Side-chain chemistry of a nanobody against a fungal MYB domain protein

How does a binder grip a surface where oily and charged side chains lie side by side? Covering nonpolar groups is favorable, but taking water away from a charge carries a cost unless a polar partner replaces it. Our target, a MYB DNA-binding domain-containing protein from Onygenales, poses this problem at a mostly helical site that mixes leucine and phenylalanine with glutamate, aspartate and lysine.

The target sequence is: MPDPAPRPRGPKLKFTPEEDSLLVELKENKNLTWKQIADFFPGRTSGTLQVRYCTKLKAKATVWTDEAVQRLRNAIQDYENDRWRVIATKVGSGFSPAACREKAAEL

The starting binder, a nanobody of 117 residues, is: QLQLVESGGGLVQAGGSMRLSCAASGFTNIDYMGWHRQAPGKQRELVAKIQYGVIKYDDSVKGRFTISRDNTKNTVYLQMNSLKVEDTAVYYCAAIAVSGIRASPYWGQGTQVTVSS

Predicted complex (target, then binder):
Amino acid sequence: MPDPAPRPRGPKLKFTPEEDSLLVELKENKNLTWKQIADFFPGRTSGTLQVRYCTKLKAKATVWTDEAVQRLRNAIQDYENDRWRVIATKVGSGFSPAACREKAAEL
Amino acid sequence: QLQLVESGGGLVQAGGSMRLSCAASGFTNIDYMGWHRQAPGKQRELVAKIQYGVIKYDDSVKGRFTISRDNTKNTVYLQMNSLKVEDTAVYYCAAIAVSGIRASPYWGQGTQVTVSS
């Protein structure tokens, strides 16, 4: 394989990780149609993209086991604990997460 | 934060010209910059793009519109000449930023272009 750094080659038979990432993002998070998605993939047809997504990339139906639910609870808690740390970083040095939370309640 | 900001839209008479700009801030690696448009009651469609250094135009604008990119300012432009009433739409800038194996699409807020007869 040549050096992977250059991306501007013609159409490829194999999907790259970057193409898979883009395809999932465009379909799942931006809710674009397959025709619109194809505008971002030179040399790929909307049909090819739909097949790739549906057969290789689409997540299976969600199964909420007790363990998966607990992982979700933990992730939510971790996010909420980190929320005010992130805010305090944006405010600047000298402002704790707790101080930011308390001041925000007065706004 | 990664942001795309369009400017340059407005009202113009048919046959006129207009230049759109889209400034990308916070991006370090951009593989795609392009213009899409959405006319009333229609879906958003590609107008022009620069992707991997290759320029492509929709057939309806070929010869009339010119896309260009200033990499030093991370800015893409769309020069629109010989404007037609059919070119009336909201014009959106789009970019794809790549970090490692992740490729993320971004859209601007859009700028209205209205071509009067």

All structures and effects on binding here come from computational prediction, so they are presumably sensible guesses, and none is a measurement. Residues are numbered sequentially along each chain, and CDR1, CDR2 and CDR3 are the nanobody's variable loops. Every edit is to the binder, and each mutant is made from and compared with the working design, the best one so far.

The first mutant combines Q51Y and Y52G in CDR2 with I101G in CDR3. The starting design has no reliable placement on the target, so we cannot say what the old residues touch. These edits modify the binder, and its predicted affinity falls. The mutant cannot be placed either, so contacts offer no explanation and no single edit takes the blame. We keep the starting design.

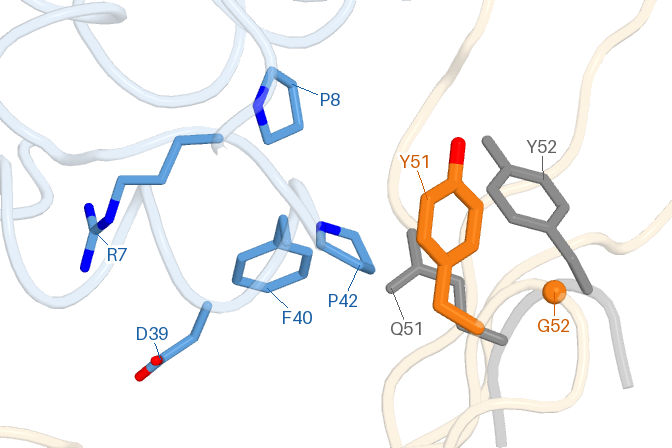
Q51Y and Y52G near target Asp39, Phe40 and Pro42, with old side chains in gray, new ones in orange and target residues in blue. Dashes in these pictures mark polar contacts in a single prediction; only those that persist from model to model count as bonds in the text.

Next, P105L replaces a CDR3 proline, whose contacts are likewise unknown. With P105L in place, the binder is predicted to outperform the working design by a wide margin. A defined complex appears, in which Leu105 rests against target Leu26, Lys30 and Phe40 and its backbone hydrogen-bonds to that lysine. Leucine probably supplies both a side chain that fits this nonpolar patch and a backbone free of proline's ring constraint. P105L is carried forward.

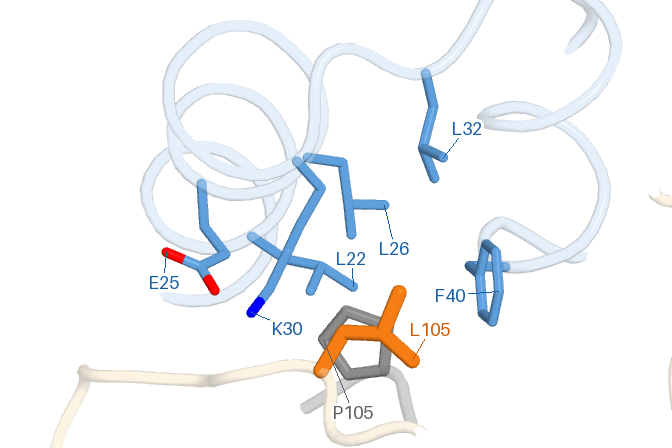
P105L among target Leu22, Glu25, Leu26, Lys30, Leu32 and Phe40.

Y32I changes a CDR1 tyrosine that lies against target Phe40. Note that with this edit, the binder is expected to bind much more weakly. It no longer settles into a dependable position. A likely reason is that a flat aromatic ring meets the phenylalanine in a way that the shorter, branched isoleucine cannot. Tyr32 stays.

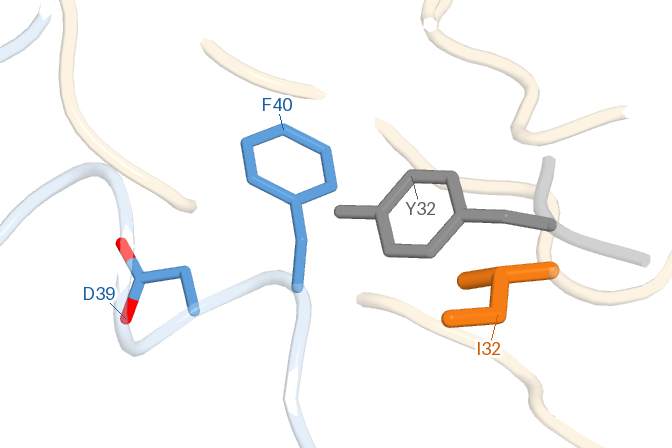
Y32I beside target Asp39 and Phe40.

V54A shortens a CDR2 valine that has no lasting contact with the target. The binder is modified in this way, and its computed affinity holds about steady. Alanine finds no regular partner either, which suggests that this position contributes little to the interface. The working design keeps Val54.

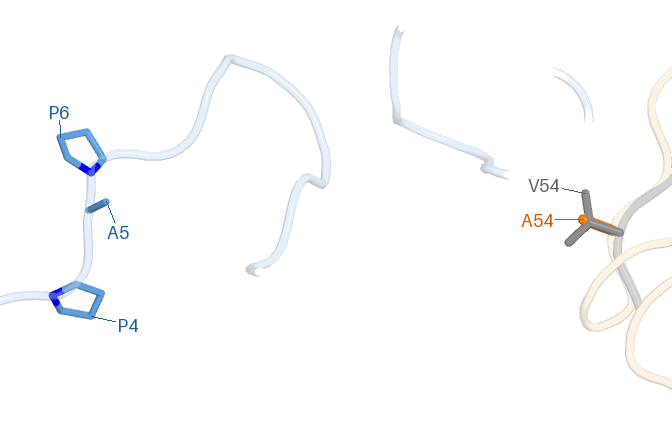
V54A with target Pro4, Ala5 and Pro6.

L105D puts aspartate in place of the CDR3 leucine that touches target Leu26, Lys30 and Phe40. With L105D, the binder falls far short of the working design in the prediction, and its placement becomes uncertain. A nearby lysine might seem to invite an acid, but much of a lysine is hydrocarbon, and burying a carboxylate among these neighbors is probably costly. Leu105 stays.

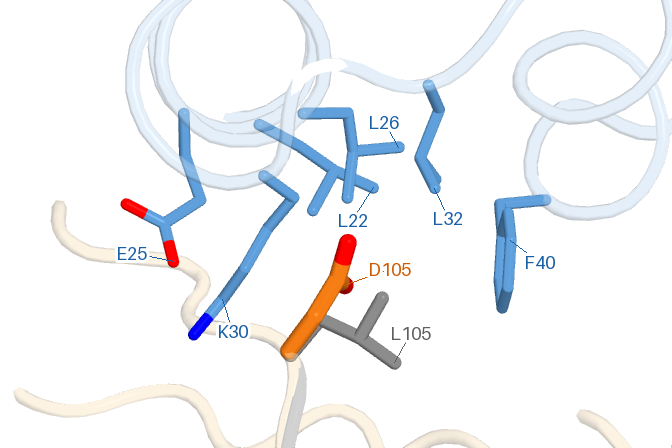
L105D, overlaid on the earlier design's pose, near target Leu26, Lys30 and Phe40.

A103R lengthens a CDR3 alanine that sits against target Leu22. On the computed evidence, this mutant plausibly binds about as well as the working design. Arg103 only grazes target Glu18, Leu22 and Glu25. Binder Ser104 gains packing and a hydrogen bond with target Glu25, while binder Leu105 loses its packing against target Lys30. These changes may cancel, and the edit is not kept.

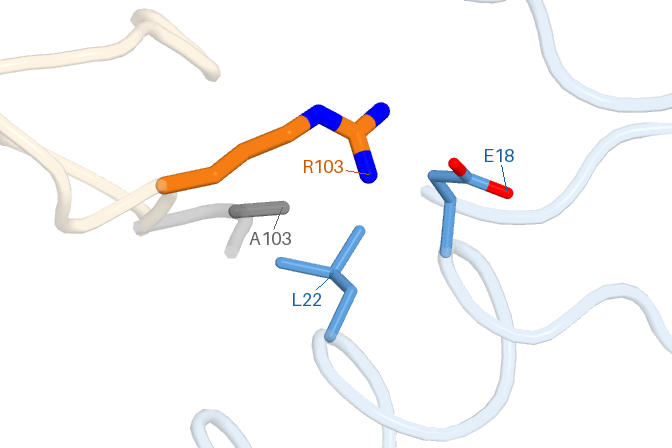
A103R near target Glu18 and Leu22, with the old binder overlaid on the new pose.

I96H changes the CDR3 isoleucine that spans target Leu22 and Phe40. Through this edit, the binder's predicted affinity drops sharply. No trustworthy complex remains to inspect. Histidine is flat and has polar nitrogens that need partners, so it presumably suits these greasy neighbors poorly. We retain Ile96.

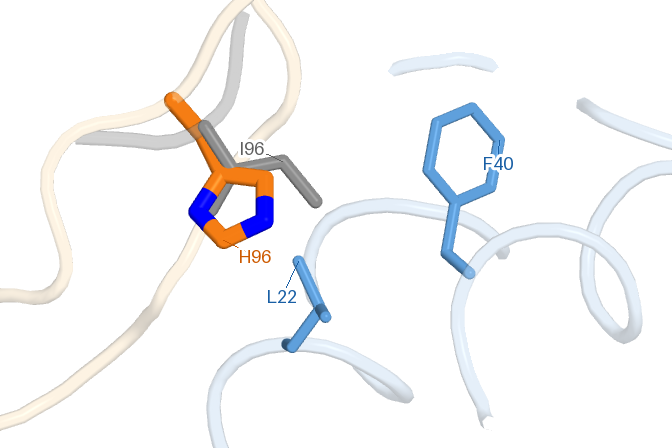
I96H, overlaid on the earlier design's pose, beside target Leu22 and Phe40.

Q51Y now comes alone. In CDR2, Gln51 hydrogen-bonds to the backbone of target Phe40 and leans on target Pro42. With tyrosine in place, the binder is predicted to underperform the working design badly, and it has no well-defined position. The bulky ring probably cannot reproduce the hydrogen bond of a slender, flexible amide in the same space. Gln51 stays.

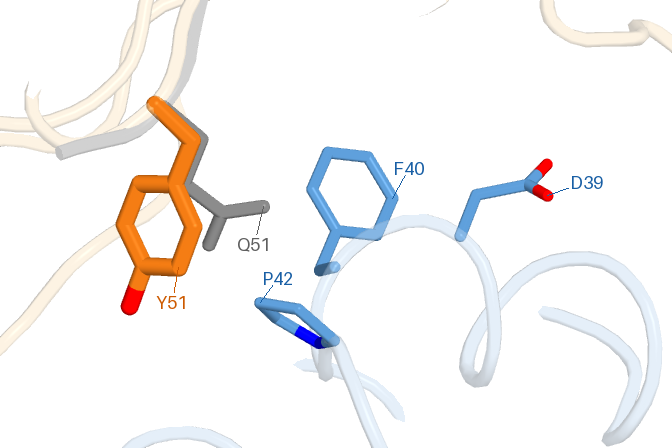
Q51Y, overlaid on the earlier design's pose, near target Asp39, Phe40 and Pro42.

Y32L returns to the CDR1 tyrosine that contacts target Phe40. Note that with leucine here, the binder is expected to bind less well. Leu32 only brushes the phenylalanine, although binder Ala103 gains a backbone hydrogen bond to target Ser21. The loss is smaller than with isoleucine, but nonpolar character alone seems unable to replace the ring's reach and shape. The edit is dropped.

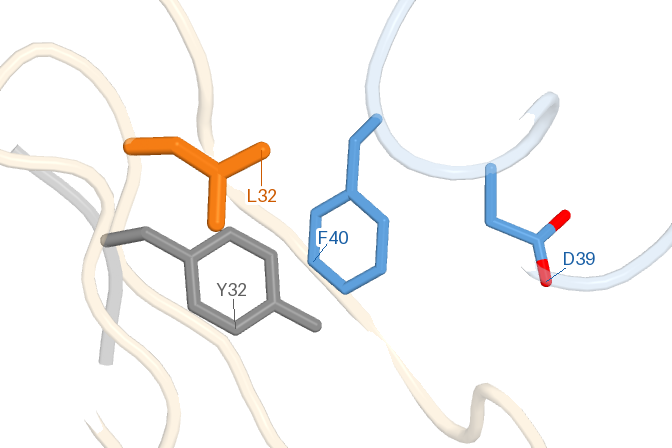
Y32L beside target Asp39 and Phe40.

S104T adds a methyl group to a CDR3 serine that makes only glancing contact with target Glu25. With this modification, the binder's predicted affinity rises. Thr104 packs against that glutamate, and backbone hydrogen bonds appear from binder Ile101 and Ala103 to target Ser21 and from binder Leu105 to target Glu25. Threonine's branch may steady the loop in a shape that lines its backbone up with the target helix. S104T joins the working design.

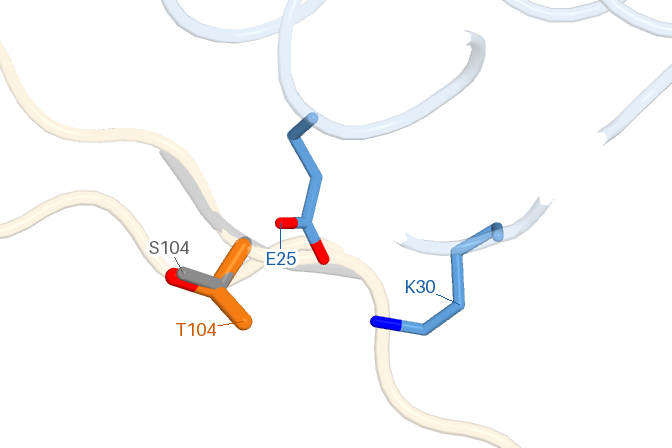
S104T beside target Glu25 and Lys30.

L105Y replaces the leucine that nestles against target Leu26, Lys30 and Phe40 and now makes backbone hydrogen bonds to target Glu25 and Lys30. With L105Y in place, the modelled binder trails the working design by a long way. It cannot be positioned with confidence. A long, rigid ring tipped with a hydroxyl is probably more than this patch can accommodate. Leu105 stays.

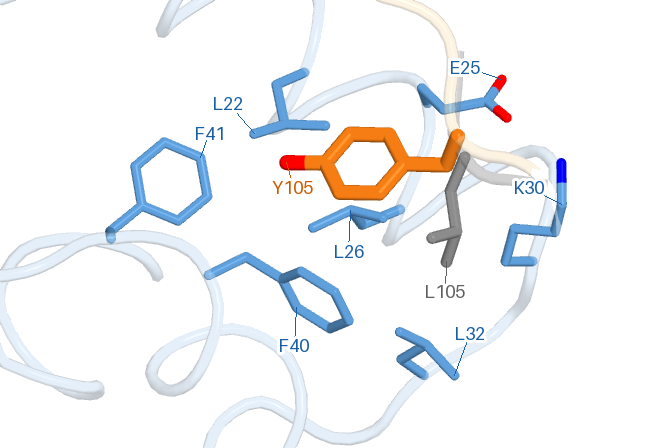
L105Y, overlaid on the earlier design's pose, among target Glu25, Leu26, Lys30, Phe40 and Phe41.

Another mutant combines Y32M, A103V and L105Y. Binder Tyr32 touches target Phe40, binder Ala103 meets target Ser21 and Leu22, and binder Leu105 has the contacts just described. The prediction is that this combination binds much worse, again with no settled complex. L105Y alone causes a large loss and could account for this one, so we learn little about the other edits. None is kept.

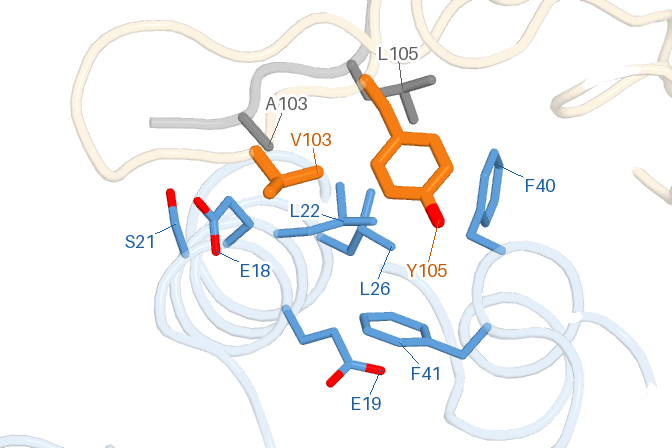
L105Y and A103V, overlaid on the earlier design's pose, near target Ser21, Leu22, Leu26 and Phe40.

Now take D31T in CDR1 together with G100N and A103M in CDR3. Asp31 and Gly100 have no persistent target partners, while Ala103 touches target Leu22 and hydrogen-bonds through its backbone to target Ser21. Through these edits, the binder's computed affinity rises. Met103 keeps the alanine's contacts and also reaches target Glu18, whereas Thr31 and Asn100 make no lasting contact. The added packing might help, as might removing a negative charge from a binder facing an acidic site, but this mutant cannot separate the effects. All three edits are carried forward.

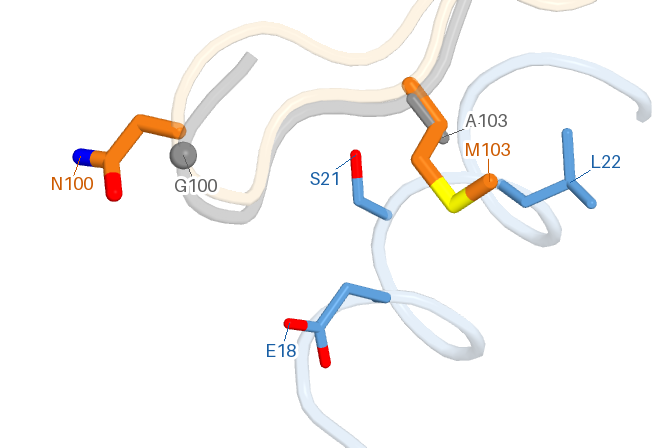
A103M and G100N with target Glu18, Ser21 and Leu22.

L105V shortens the leucine that lies against target Leu26, Lys30 and Phe40 and bonds through its backbone to target Glu25 and Lys30. With valine in place, the binder is predicted to do far worse than the working design. Val105 touches the same packing partners, but its backbone hydrogen bonds vanish. Binder Ile96 also loses target Leu22, and binder Ile101 loses target Glu18 and Ser21. A new hydrogen bond from binder Thr104 to target Glu25 and packing of binder Trp107 on target Phe40 do not compensate. Perhaps the shorter side chain reaches the patch only by pulling the loop out of register. We keep leucine.

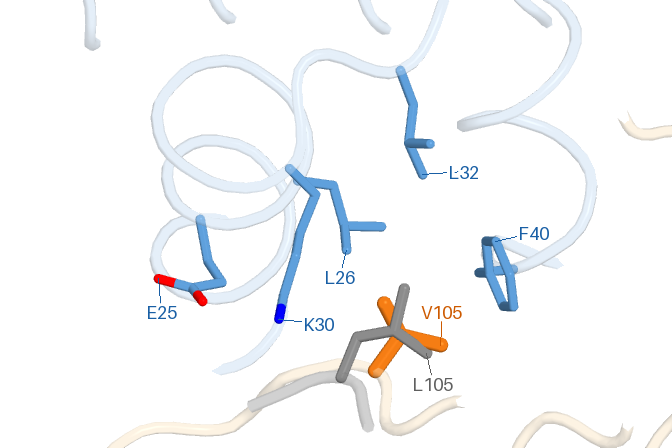
L105V among target Glu25, Leu26, Lys30, Leu32 and Phe40.

T104S removes the methyl group from the threonine that rests on target Glu25. Note that with serine restored, the binder is expected to bind more weakly. Ser104 hardly reaches the glutamate, and packing is lost between binder Ile101 and target Glu18 and between binder Trp107 and target Lys30. This supports the inference that threonine organizes its neighbors. Thr104 stays.

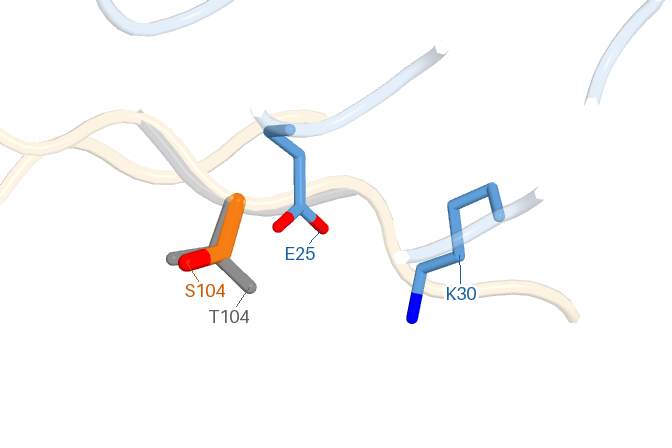
T104S beside target Glu25 and Lys30.

M103A trims the methionine that touches target Glu18 and Leu22 and makes a backbone hydrogen bond to target Ser21. After this modification, the binder's predicted affinity is essentially unchanged. Ala103 keeps the serine and leucine contacts, while target Glu18 gains a hydrogen bond from binder Tyr52 and packing from binder Val98. Other residues apparently can stand in, so methionine alone is unlikely to explain the earlier gain. The working design retains Met103.

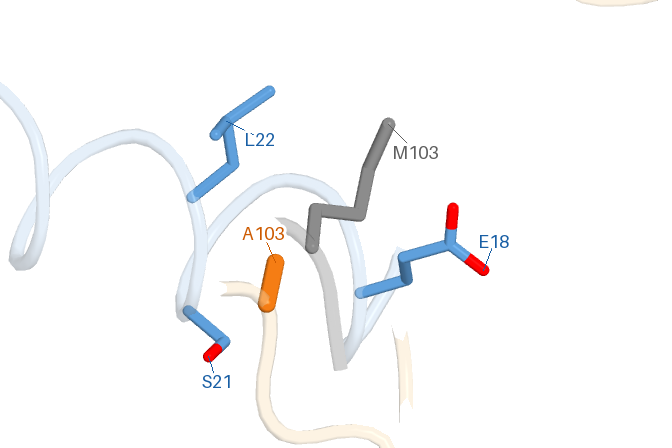
M103A with target Glu18, Ser21 and Leu22.

N100G, I101R and M103A come together in CDR3. Asn100 has no regular partner, Ile101 and Met103 each contact target Glu18 and Ser21, and the methionine also touches target Leu22. With these edits in place, the binder roughly matches the working design in the prediction. Arg101 lies against target Pro17, Ala103 lies against target Leu22, and both keep their backbone hydrogen bonds to target Ser21. Binder Tyr52 and Val98 again engage target Glu18. The backbone seems to matter more than the side chains along this stretch. These edits are not adopted.

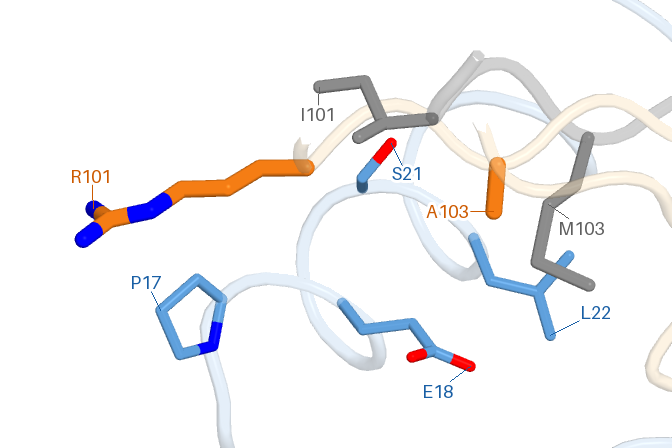
M103A and I101R with target Pro17, Glu18, Ser21 and Leu22.

Y32N puts asparagine in place of the CDR1 tyrosine that rests against target Phe40. Note that with this edit, the binder is expected to bind far more weakly than the working design. Asn32 has no lasting contact with the target, and binder Gln51 loses its hydrogen bond to the backbone of target Phe40. Binder Trp107 trades its packing against target Lys30 for target Phe40, and binder Met103 gains packing against target Ser21. A small polar amide probably lacks the reach and nonpolar surface to cover the phenylalanine, which fits the losses seen when isoleucine or leucine replaces the ring. Tyr32 stays.

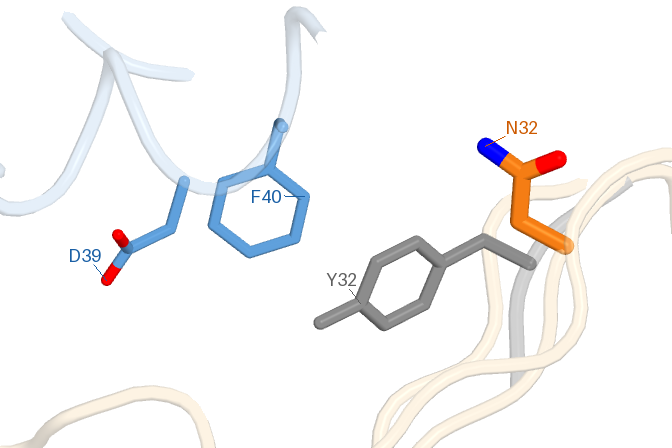
Y32N beside target Asp39 and Phe40.

The best design overall carries D31T, G100N, A103M, S104T and P105L. It is predicted to bind far better than the start, with a confidently modelled interface.

Its sequence is: QLQLVESGGGLVQAGGSMRLSCAASGFTNITYMGWHRQAPGKQRELVAKIQYGVIKYDDSVKGRFTISRDNTKNTVYLQMNSLKVEDTAVYYCAAIAVSNIRMTLYWGQGTQVTVSS

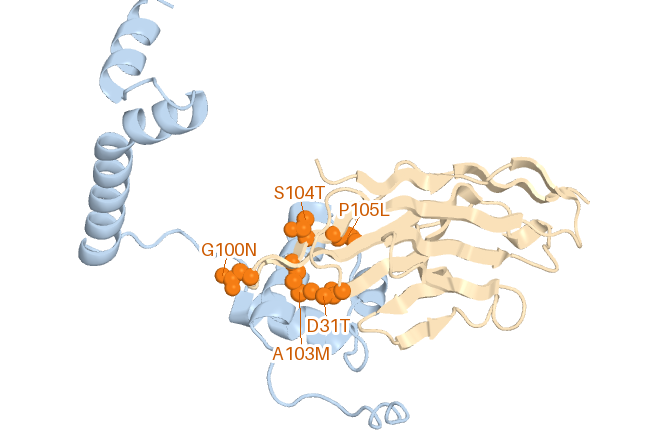
The whole final complex, with the target in pale blue, the binder in pale orange and the side chains that differ from the start as orange spheres.

What, then, does this target want? The predictions favor a closely fitted nonpolar core around target Leu22, Leu26 and Phe40. Binder position 105 does best with leucine, while proline, aspartate, tyrosine and even valine fare much worse. Position 96 favors isoleucine over polar histidine, and position 32 favors tyrosine's ring over the aliphatic or small polar side chains tried.

Around that core, the predictions favor glutamine at binder position 51, bonding to the backbone of target Phe40, and threonine at 104 against target Glu25, with the CDR3 backbone hydrogen-bonded to target Ser21, Glu25 and Lys30. Binder His36, Arg44, Leu46, Lys49 and Trp107 also contact the target, but their preferences are untested. Positions 54, 100, 101 and 103 appear more forgiving, so the predictions favor exploring there, while avoiding charge or a change of size at 105, a bulky ring at 51 and loss of the ring at 32.